# Fitting a nanobody to ribosomal protein bS16

The surface this nanobody covers on small ribosomal subunit protein bS16, from Planctomycetota, spans strands, helices and a loop. It combines a hydrophobic patch with mixed charges in the loop and several helical arginines. The structures and outcomes here are all predictions, with no measured affinities behind them.

Target sequence: MVRIRLQRQGRRNAPFYRLNAIDQRTRRDGRVIEALGWFNPLEKDAEKQLSLNGERIQYWLSVGAQPTETVRDMLGRAELLPAKMKEQWEADRKHARDVVEQKKAAAEAEAAAAAAGEGEKAQG

Starting nanobody: DVQLVESGGGLVQPGGSLRLSCAASGDILFINSVGWYRQAPGKQRELVATIRNDGYTEYADSVKGRFTISRDNAKNTVYLQMNSLRPEDTAVYYCNAELRFGGIYKDEYWGQGTLVTVSS

Structure prediction before any mutation:
């Protein structure tokens, strides 16, 4: 099983990430098959912050490599996901946003009910 | 996507202090900066303070010397310490995260806001 995963490097409080295709036949001994890029979140210059080998990434995805959730989000924003995976990614994001909106609406309704009761007490 | 949850707002007398918190979750690796904004009734939302992921901070002139923005990376939380509060600081305070991903992607996310009321 091939995974596409970020590997954290760099110092504490100064992280740097490498994007790798890895062979995960055994959980302990995942072996880097190919370096696919890197991401430096602290870099100020946007042109120097990120490097993705799109052609190699798309190849690995085409042969069934599975990205981690964070990598899937990365690749979706970079427009490197194959159509079916992009469709599922967008559906998952919409569902997550809907759940957040439902929780916010419920919390606002609960707060409004509490405020109505509080206002009634304040008048008494 | 990133979720932001503000807390710490409330009612305080002039000269008092409050500490606001903004807890971040989700795709936090892509956060380039976090900022606090405020909006008083009938006014435009205005920037209060920002902190970049490299620690650089900026403040609006109206709050310099009174407010301090800081970050706890272990908790993925940004704080706004507000001292010497004035009635004109009364507003809903919003947390904002700017996400950046090289030259490819840029987005921002907002919290729901927390009300700060400064009155006698």
């Amino acid at each position: 099983m091939v995974r596409i995963r970020l590997q954290r490097q760099g110092r504490r409080n100064a992280p740097f990430y490498r994007l790798n295709a890895i062979d995960q036949r055994t959980r302990r001994d995942g072996r880097v098959i190919e370096a696919l890029g890197w991401f430096n979140p602290l870099e100020k210059d946007a042109e120097k912050q990120l490097s993705l080998n799109g052609e190699r990434i798309q190849y690995w995805l085409s042969v069934g490599a599975q990205p981690t959730e964070t990598v899937r989000d990365m690749l979706g924003r970079a427009e490197l996901l194959p159509a079916k995976m992009k469709e599922q990614w967008e559906a998952d994001r919409k569902h997550a946003r809907d759940v957040v909106e439902q929780k916010k609406a419920a919390a606002e309704a609960e707060a409004a009910a509490a405020a109505a009761g509080e206002g009634e007490k304040a008048q008494g | 996507d990133v979720q932001l949850v503000e807390s710490g707002g409330g009612l305080v007398q002039p000269g008092g202090s409050l500490r606001l918190s903004c807890a971040a979750s989700g795709d936090i690796l892509f956060i380039n900066s976090v900022g606090w904004y405020r909006q008083a009734p009938g006014k435009q939302r205005e920037l209060v303070a920002t902190i970049r992921n490299d620690g650089y901070t900026e403040y609006a002139d109206s709050v310099k010397g009174r407010f301090t923005i800081s970050r706890d990376n272990a908790k993925n939380t940004v704080y706004l310490q507000m001292n010497s509060l004035r009635p004109e600081d009364t507003a809903v305070y919003y947390c904002n995260a700017e996400l950046r991903f090289g030259g490819i992607y840029k987005d921002e996310y907002w919290g729901q806001g927390t009300l700060v009321t400064v009155s006698s």

Numbering runs sequentially along each chain, without an antibody scheme. Each step mutates the reference, the best design so far, in its binding loops (CDR1, CDR2 and CDR3).

## Step 1: valine for Arg52, tyrosine for Asp54

In CDR2, Arg52 sits near the target's like-charged Lys44, while Asp54 grazes Leu42 and Lys44. With valine and tyrosine in their places, the design is disfavored by the calculation. Tyr54 rests against Lys44 and the charge clash disappears, so the contacts do not explain the setback.

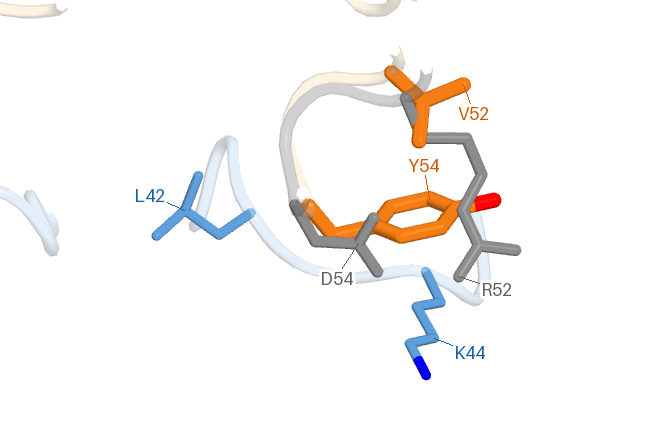
Valine for Arg52 and tyrosine for Asp54, with old side chains gray, new ones orange, and target Leu42 and Lys44 blue. Here and below, any dashes link polar atoms that lie close in one sampled model; the description keeps to bonds found in a majority of the models.

## Step 2: leucine for Phe30, isoleucine for Tyr109

Phe30 in CDR1 lies against target Phe39 and Met74, and Tyr109 in CDR3 brushes Arg77. The double mutant is expected to be a much weaker binder. No reliable pose emerges, perhaps because leucine covers less of the hydrophobic patch than an aromatic ring does.

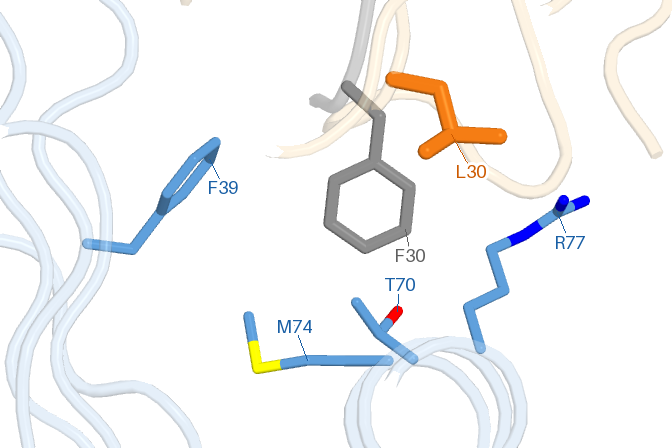
Leucine for Phe30, with target Phe39, Thr70, Met74 and Arg77.

## Step 3: methionine for Val34, tyrosine for Asp54

Methionine in place of CDR1's Val34, which has no lasting target contact, accompanies tyrosine in place of the peripheral Asp54. The calculation disfavors the pair. Tyr54 again meets target Lys44. Met34 stays off the interface, though its bulk might disturb the nanobody's own packing.

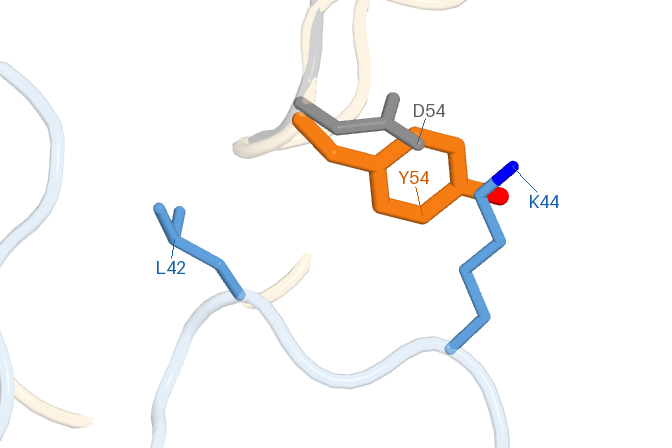
Tyrosine for Asp54, beside target Leu42 and Lys44.

## Step 4: lysine for Arg52, serine for Arg100

Arg52 neighbors target Lys44, and Arg100 in CDR3 hydrogen-bonds to the backbone of target Glu43 and Lys44. Replacing both is strongly disfavored by the calculation. Lys52 finds no partner and Ser100 only skims target Gln49. Serine is probably too short to reach the backbone that arginine holds.

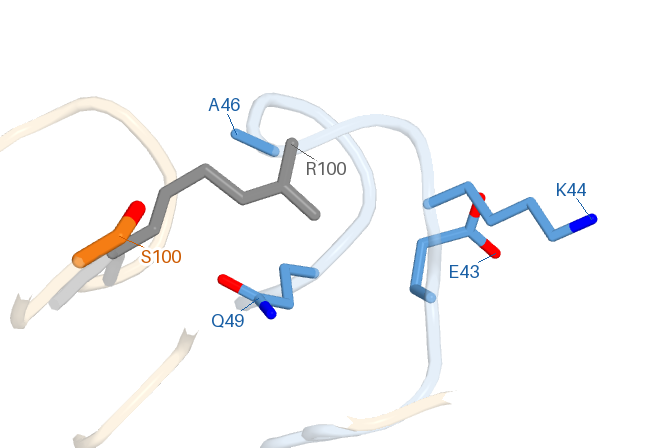
Serine for Arg100, with target Glu43, Lys44, Ala46 and Gln49.

## Step 5: aspartate for Gly102, leucine for Ile104

In CDR3, Gly102's backbone hydrogen-bonds to target Gln49, while Ile104 touches Leu50 and Ala78. This variant is expected to bind far more weakly, and it cannot be placed with confidence. A charge beside hydrophobic residues could be responsible, as could leucine's different branching.

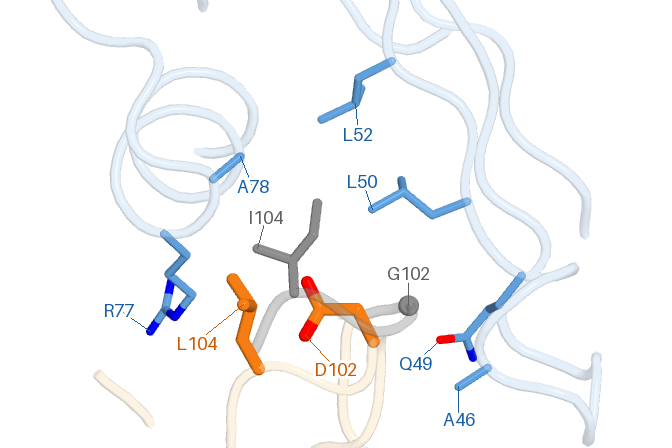
Aspartate for Gly102 and leucine for Ile104, overlaid on the reference pose near target Gln49, Leu50 and Ala78.

## Step 6: valine for Asp27, phenylalanine for Leu29

CDR1's Asp27 forms a salt bridge with target Arg77 while lying against the like-charged Asp73. Leu29 touches target Tyr17. The calculation disfavors the two mutations. Phe29 reaches target Leu6, Tyr17, Phe39 and Thr70, and Val27 still touches Asp73, but losing the salt bridge may outweigh the broader packing.

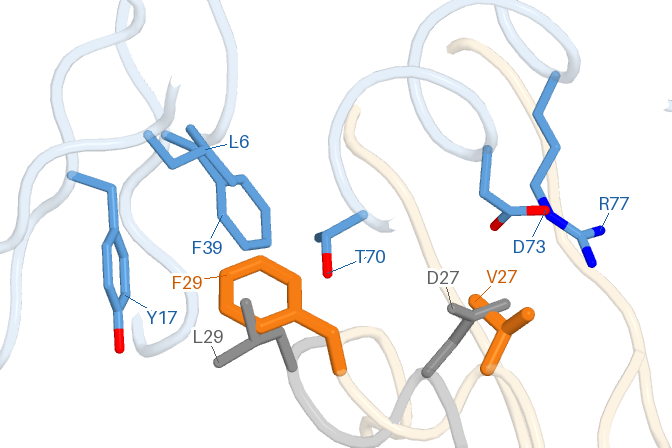
Valine for Asp27 and phenylalanine for Leu29, with target Tyr17, Phe39, Asp73 and Arg77.

## Step 7: serine for Asp54, proline for Gly102

Asp54 lies at the edge of the target loop, and Gly102 bonds to target Gln49. A much weaker binder is expected from this pair, and its pose is uncertain. Proline restricts the backbone and lacks an amide hydrogen, either of which could upset CDR3.

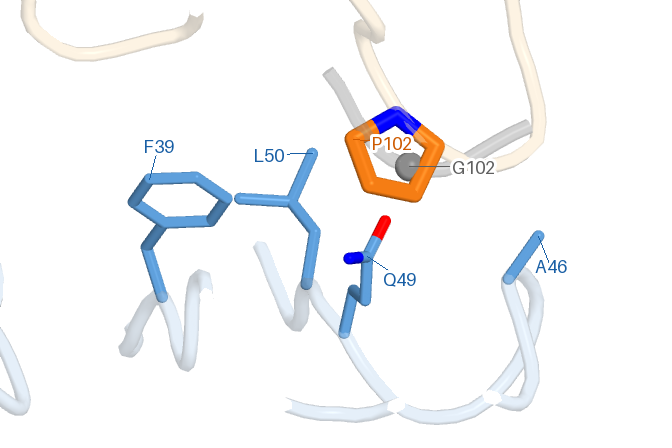
Proline for Gly102, with target Phe39, Ala46, Gln49 and Leu50.

## Step 8: histidine for Arg52, serine for Arg100

Histidine replaces the arginine near target Lys44, and serine replaces the one holding the target loop's backbone. The calculation heavily disfavors the result, yielding no dependable pose. Losing Arg100, as in step 4, is the likely cause, although that mutation is never tested alone.

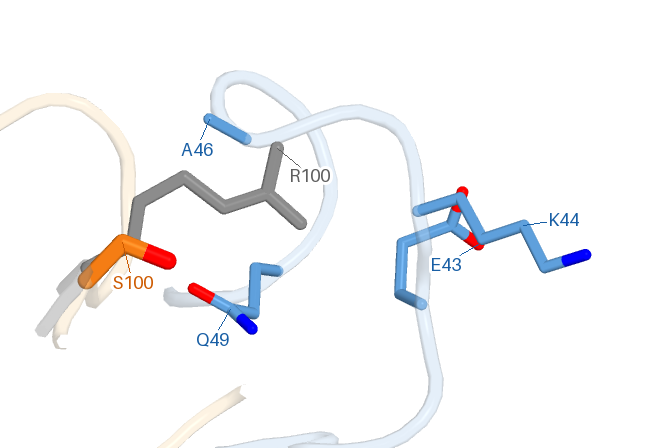
Serine for Arg100, near target Glu43, Lys44, Ala46 and Gln49.

## Step 9: tyrosine for Asp54, leucine for Phe101

Tyrosine in place of the lightly engaged Asp54 now comes with leucine in place of CDR3's Phe101, which contacts target Phe39, Leu50 and Met74. The design is favored by the calculation and becomes the reference.

Leu101 keeps those partners, Tyr54 leans on target Lys44, and the nanobody's Arg52 no longer crowds that lysine. Its Arg100 adds contacts with target Ala46 and Gln49. Since Tyr54 also appears in disfavored designs, the smaller leucine may be what helps, perhaps by letting CDR3 settle.

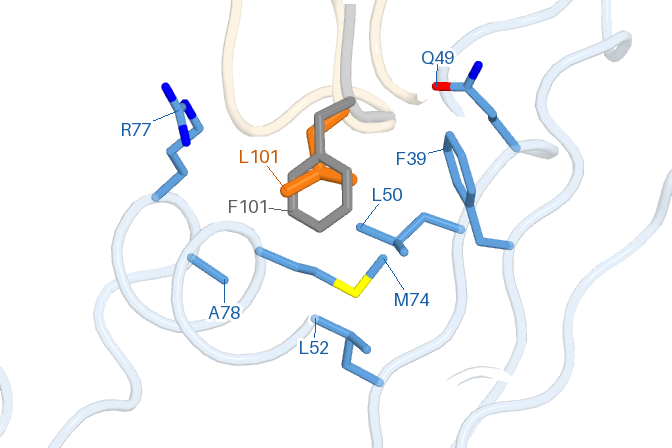
Leucine for Phe101, among target Phe39, Leu50, Met74 and Arg77.

## Step 10: methionine for Val34, arginine for Glu98

Neither Val34 nor CDR3's Glu98 consistently touches the target. The mutant is expected to bind about as well as the reference, which is retained. The new side chains also stay clear of the target, which may explain why even a charge reversal is tolerated. Any cost of Met34 is not evident here.

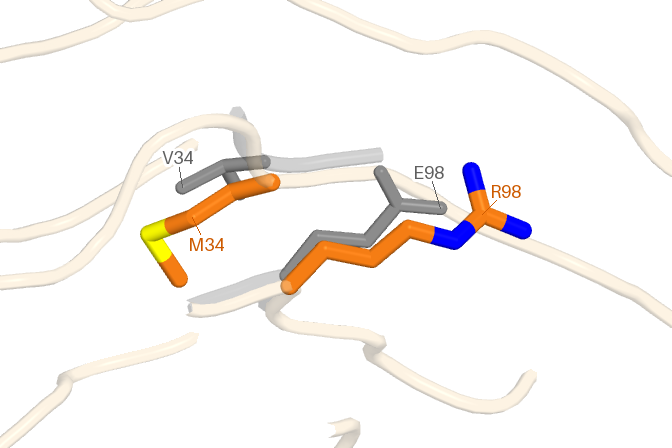
Methionine for Val34 and arginine for Glu98, with no target residue close enough to draw.

## Step 11: proline for Leu29, aspartate for Tyr105

Leu29 now touches target Tyr17 and Phe39, while CDR3's Tyr105 lies along Arg77 and hydrogen-bonds to it. The calculation strongly disfavors these replacements. There is no trustworthy pose, but proline may distort CDR1, and aspartate lacks tyrosine's broad ring.

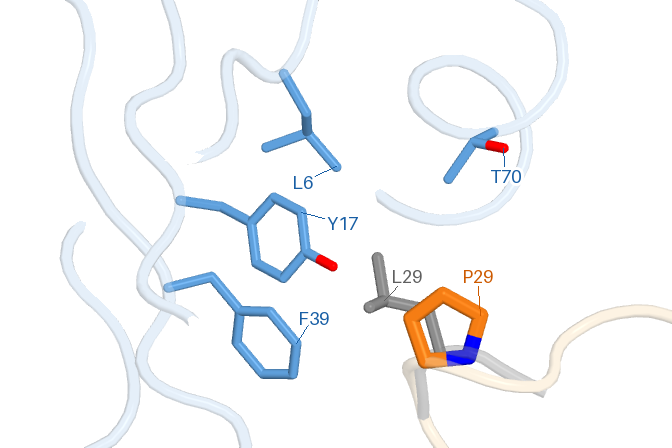
Proline for Leu29, overlaid on the reference pose near target Leu6, Tyr17, Phe39 and Thr70.

## Step 12: glutamine for Gly102, serine for Tyr105

Gly102 and Tyr105 engage target Gln49 and Arg77, respectively. Mutating both is expected to give a far weaker binder. Gln102 touches target Leu50 instead, and Ser105 disengages. Despite some new contacts elsewhere, the nanobody's Arg100 loses its bonds to the loop backbone and its Asp1 loses a salt bridge to Arg77, suggesting a wider shift of the interface.

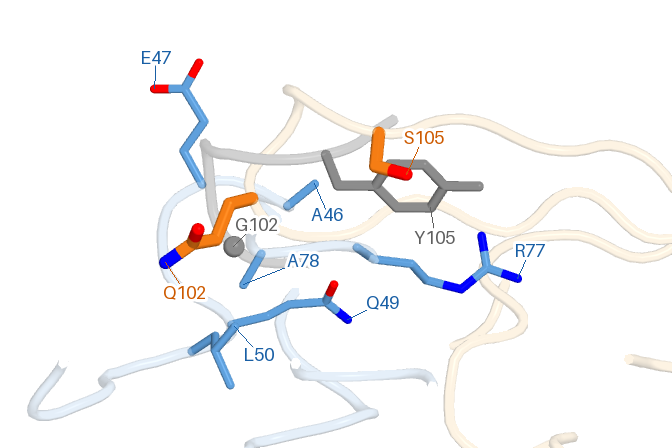
Glutamine for Gly102 and serine for Tyr105, with target Gln49, Leu50 and Arg77.

## Step 13: valine for Phe30, leucine for Arg100

Phe30 covers target Phe39 and Met74, and Arg100 holds Glu43, Lys44, Ala46 and Gln49. The pair of mutations is sharply disfavored by the calculation, with no convincing pose. Valine probably underfills the patch, and leucine's side chain cannot form hydrogen bonds.

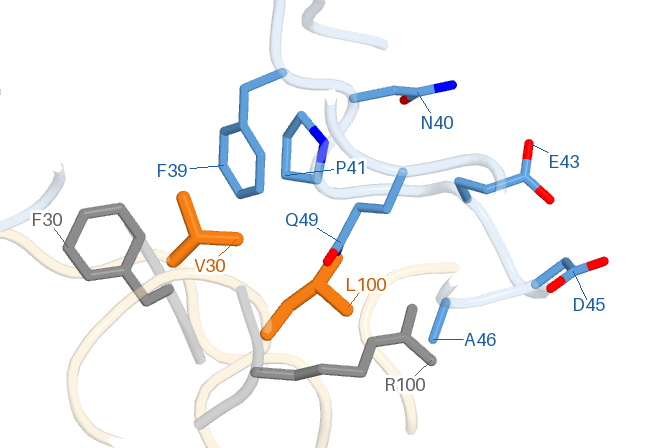
Valine for Phe30 and leucine for Arg100, overlaid on the reference pose near target Phe39, Glu43, Ala46 and Gln49.

## Step 14: tryptophan for Leu29, phenylalanine for Arg100

Aromatic rings replace Leu29, beside target Tyr17 and Phe39, and Arg100, on the target loop. Much weaker binding is expected, and the placement is unresolved. Tryptophan may be too bulky, while phenylalanine cannot reproduce arginine's hydrogen bonds.

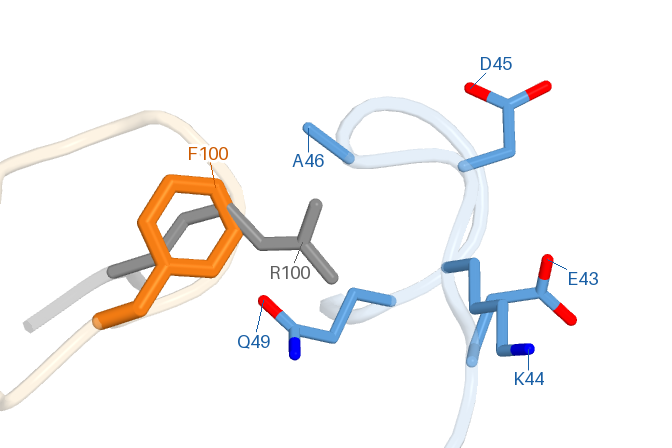
Phenylalanine for Arg100, with target Glu43, Lys44, Ala46 and Gln49.

## Step 15: aspartate for Tyr56, glutamate for Asp107

Tyr56 in CDR2 and Asp107 in CDR3 have no persistent target partners. Their replacement is expected to make a stronger binder, and both mutations carry forward.

Glu107 forms salt bridges with target Arg93 and Arg97, plausibly because its extra methylene extends its reach. Asp56 just brushes target Lys44. The nanobody's Leu101 trades target Phe39 and Leu50 for Arg77, and its Phe30 gains target Thr70.

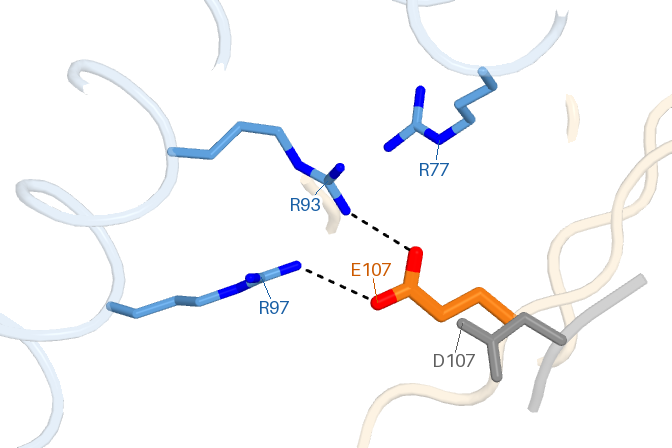
Glutamate for Asp107, with target Arg77, Arg93 and Arg97.

## Step 16: isoleucine for Leu29, tyrosine for Arg52

Leu29 touches target Tyr17, while Arg52 now has no regular contact. The calculation favors this variant, making it the reference. Ile29 keeps Tyr17, Tyr52 stays off the target, and the nanobody's Leu101 regains target Phe39. Subtle repacking or less positive charge near target Lys44 might help, but the contacts do not settle it.

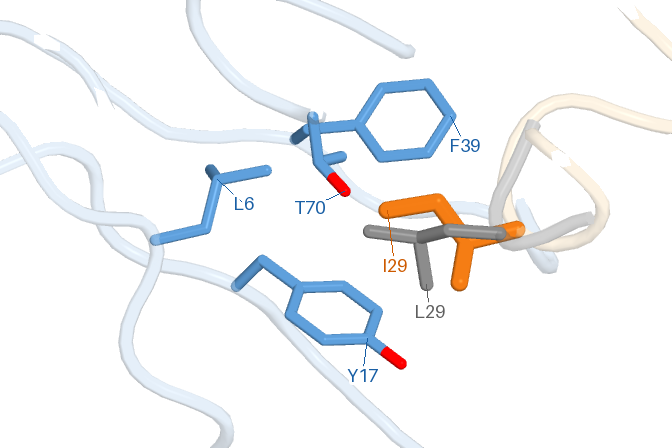
Isoleucine for Leu29, with target Leu6, Tyr17, Phe39 and Thr70.

## Step 17: serine for Tyr54, alanine for Gly102

Tyr54 rests on target Lys44, and Gly102 bonds to Gln49. The mutant is expected to be a weaker binder. Ala102 preserves that bond and adds target Leu50, but Ser54 merely grazes target Leu42. The nanobody's Asp56 loses the salt bridge it makes to Lys44 in the reference, and its Arg100 releases target Glu43 and Ala46. A looser hold on the loop is the likely cost.

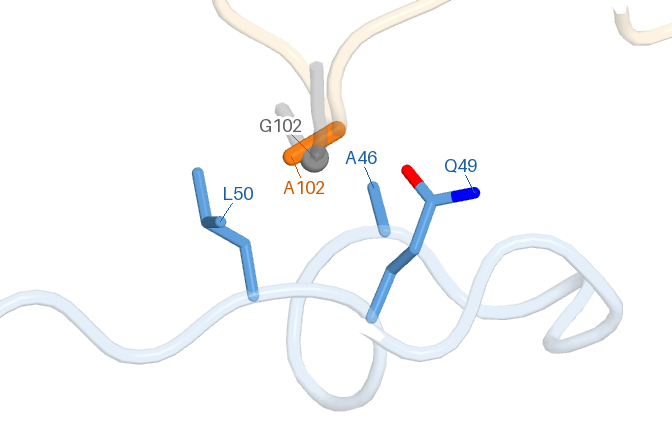
Alanine for Gly102, with target Ala46, Gln49 and Leu50.

## The final design

The best design comes from step 16 and is strongly favored by the calculation over the start. Its new residues are Ile29, Tyr52, Tyr54, Asp56, Leu101 and Glu107.

Final sequence: DVQLVESGGGLVQPGGSLRLSCAASGDIIFINSVGWYRQAPGKQRELVATIYNYGDTEYADSVKGRFTISRDNAKNTVYLQMNSLRPEDTAVYYCNAELRLGGIYKEEYWGQGTLVTVSS

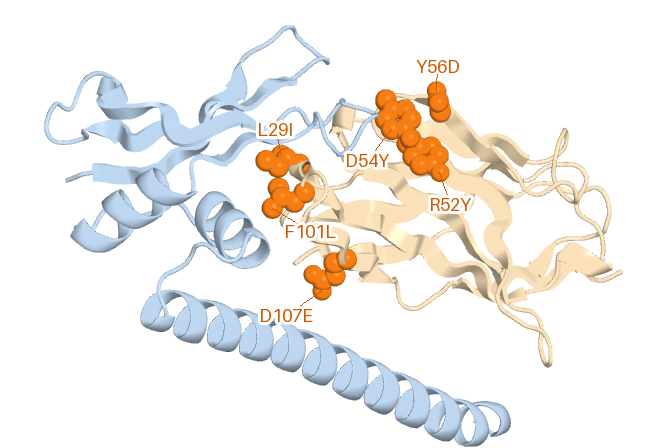
The final complex, with the target pale blue, the nanobody pale orange, and side chains that differ from the start as orange spheres.

## What this target wants

The predictions favor hydrophobic side chains at nanobody positions 29, 30, 101 and 104, covering target Tyr17, Phe39, Leu50 and Met74. The best combination has a ring at 30 and aliphatic residues at the others. They also favor acids facing the target's arginines: the framework's Asp1, together with Asp27 and Glu107, while Tyr105 lies along target Arg77. Around the target loop, the preferred nanobody residues are Asn53, Arg100, Gly102 and Gly103 for hydrogen bonds, with Tyr54 and Asp56 meeting target Lys44.

The predictions argue against replacing the nanobody's Phe30, Arg100, Gly102 or Tyr105, and against trading Asp27's salt bridge for more hydrophobic contact. Because the mutations all come in pairs, these preferences for single positions remain inferences.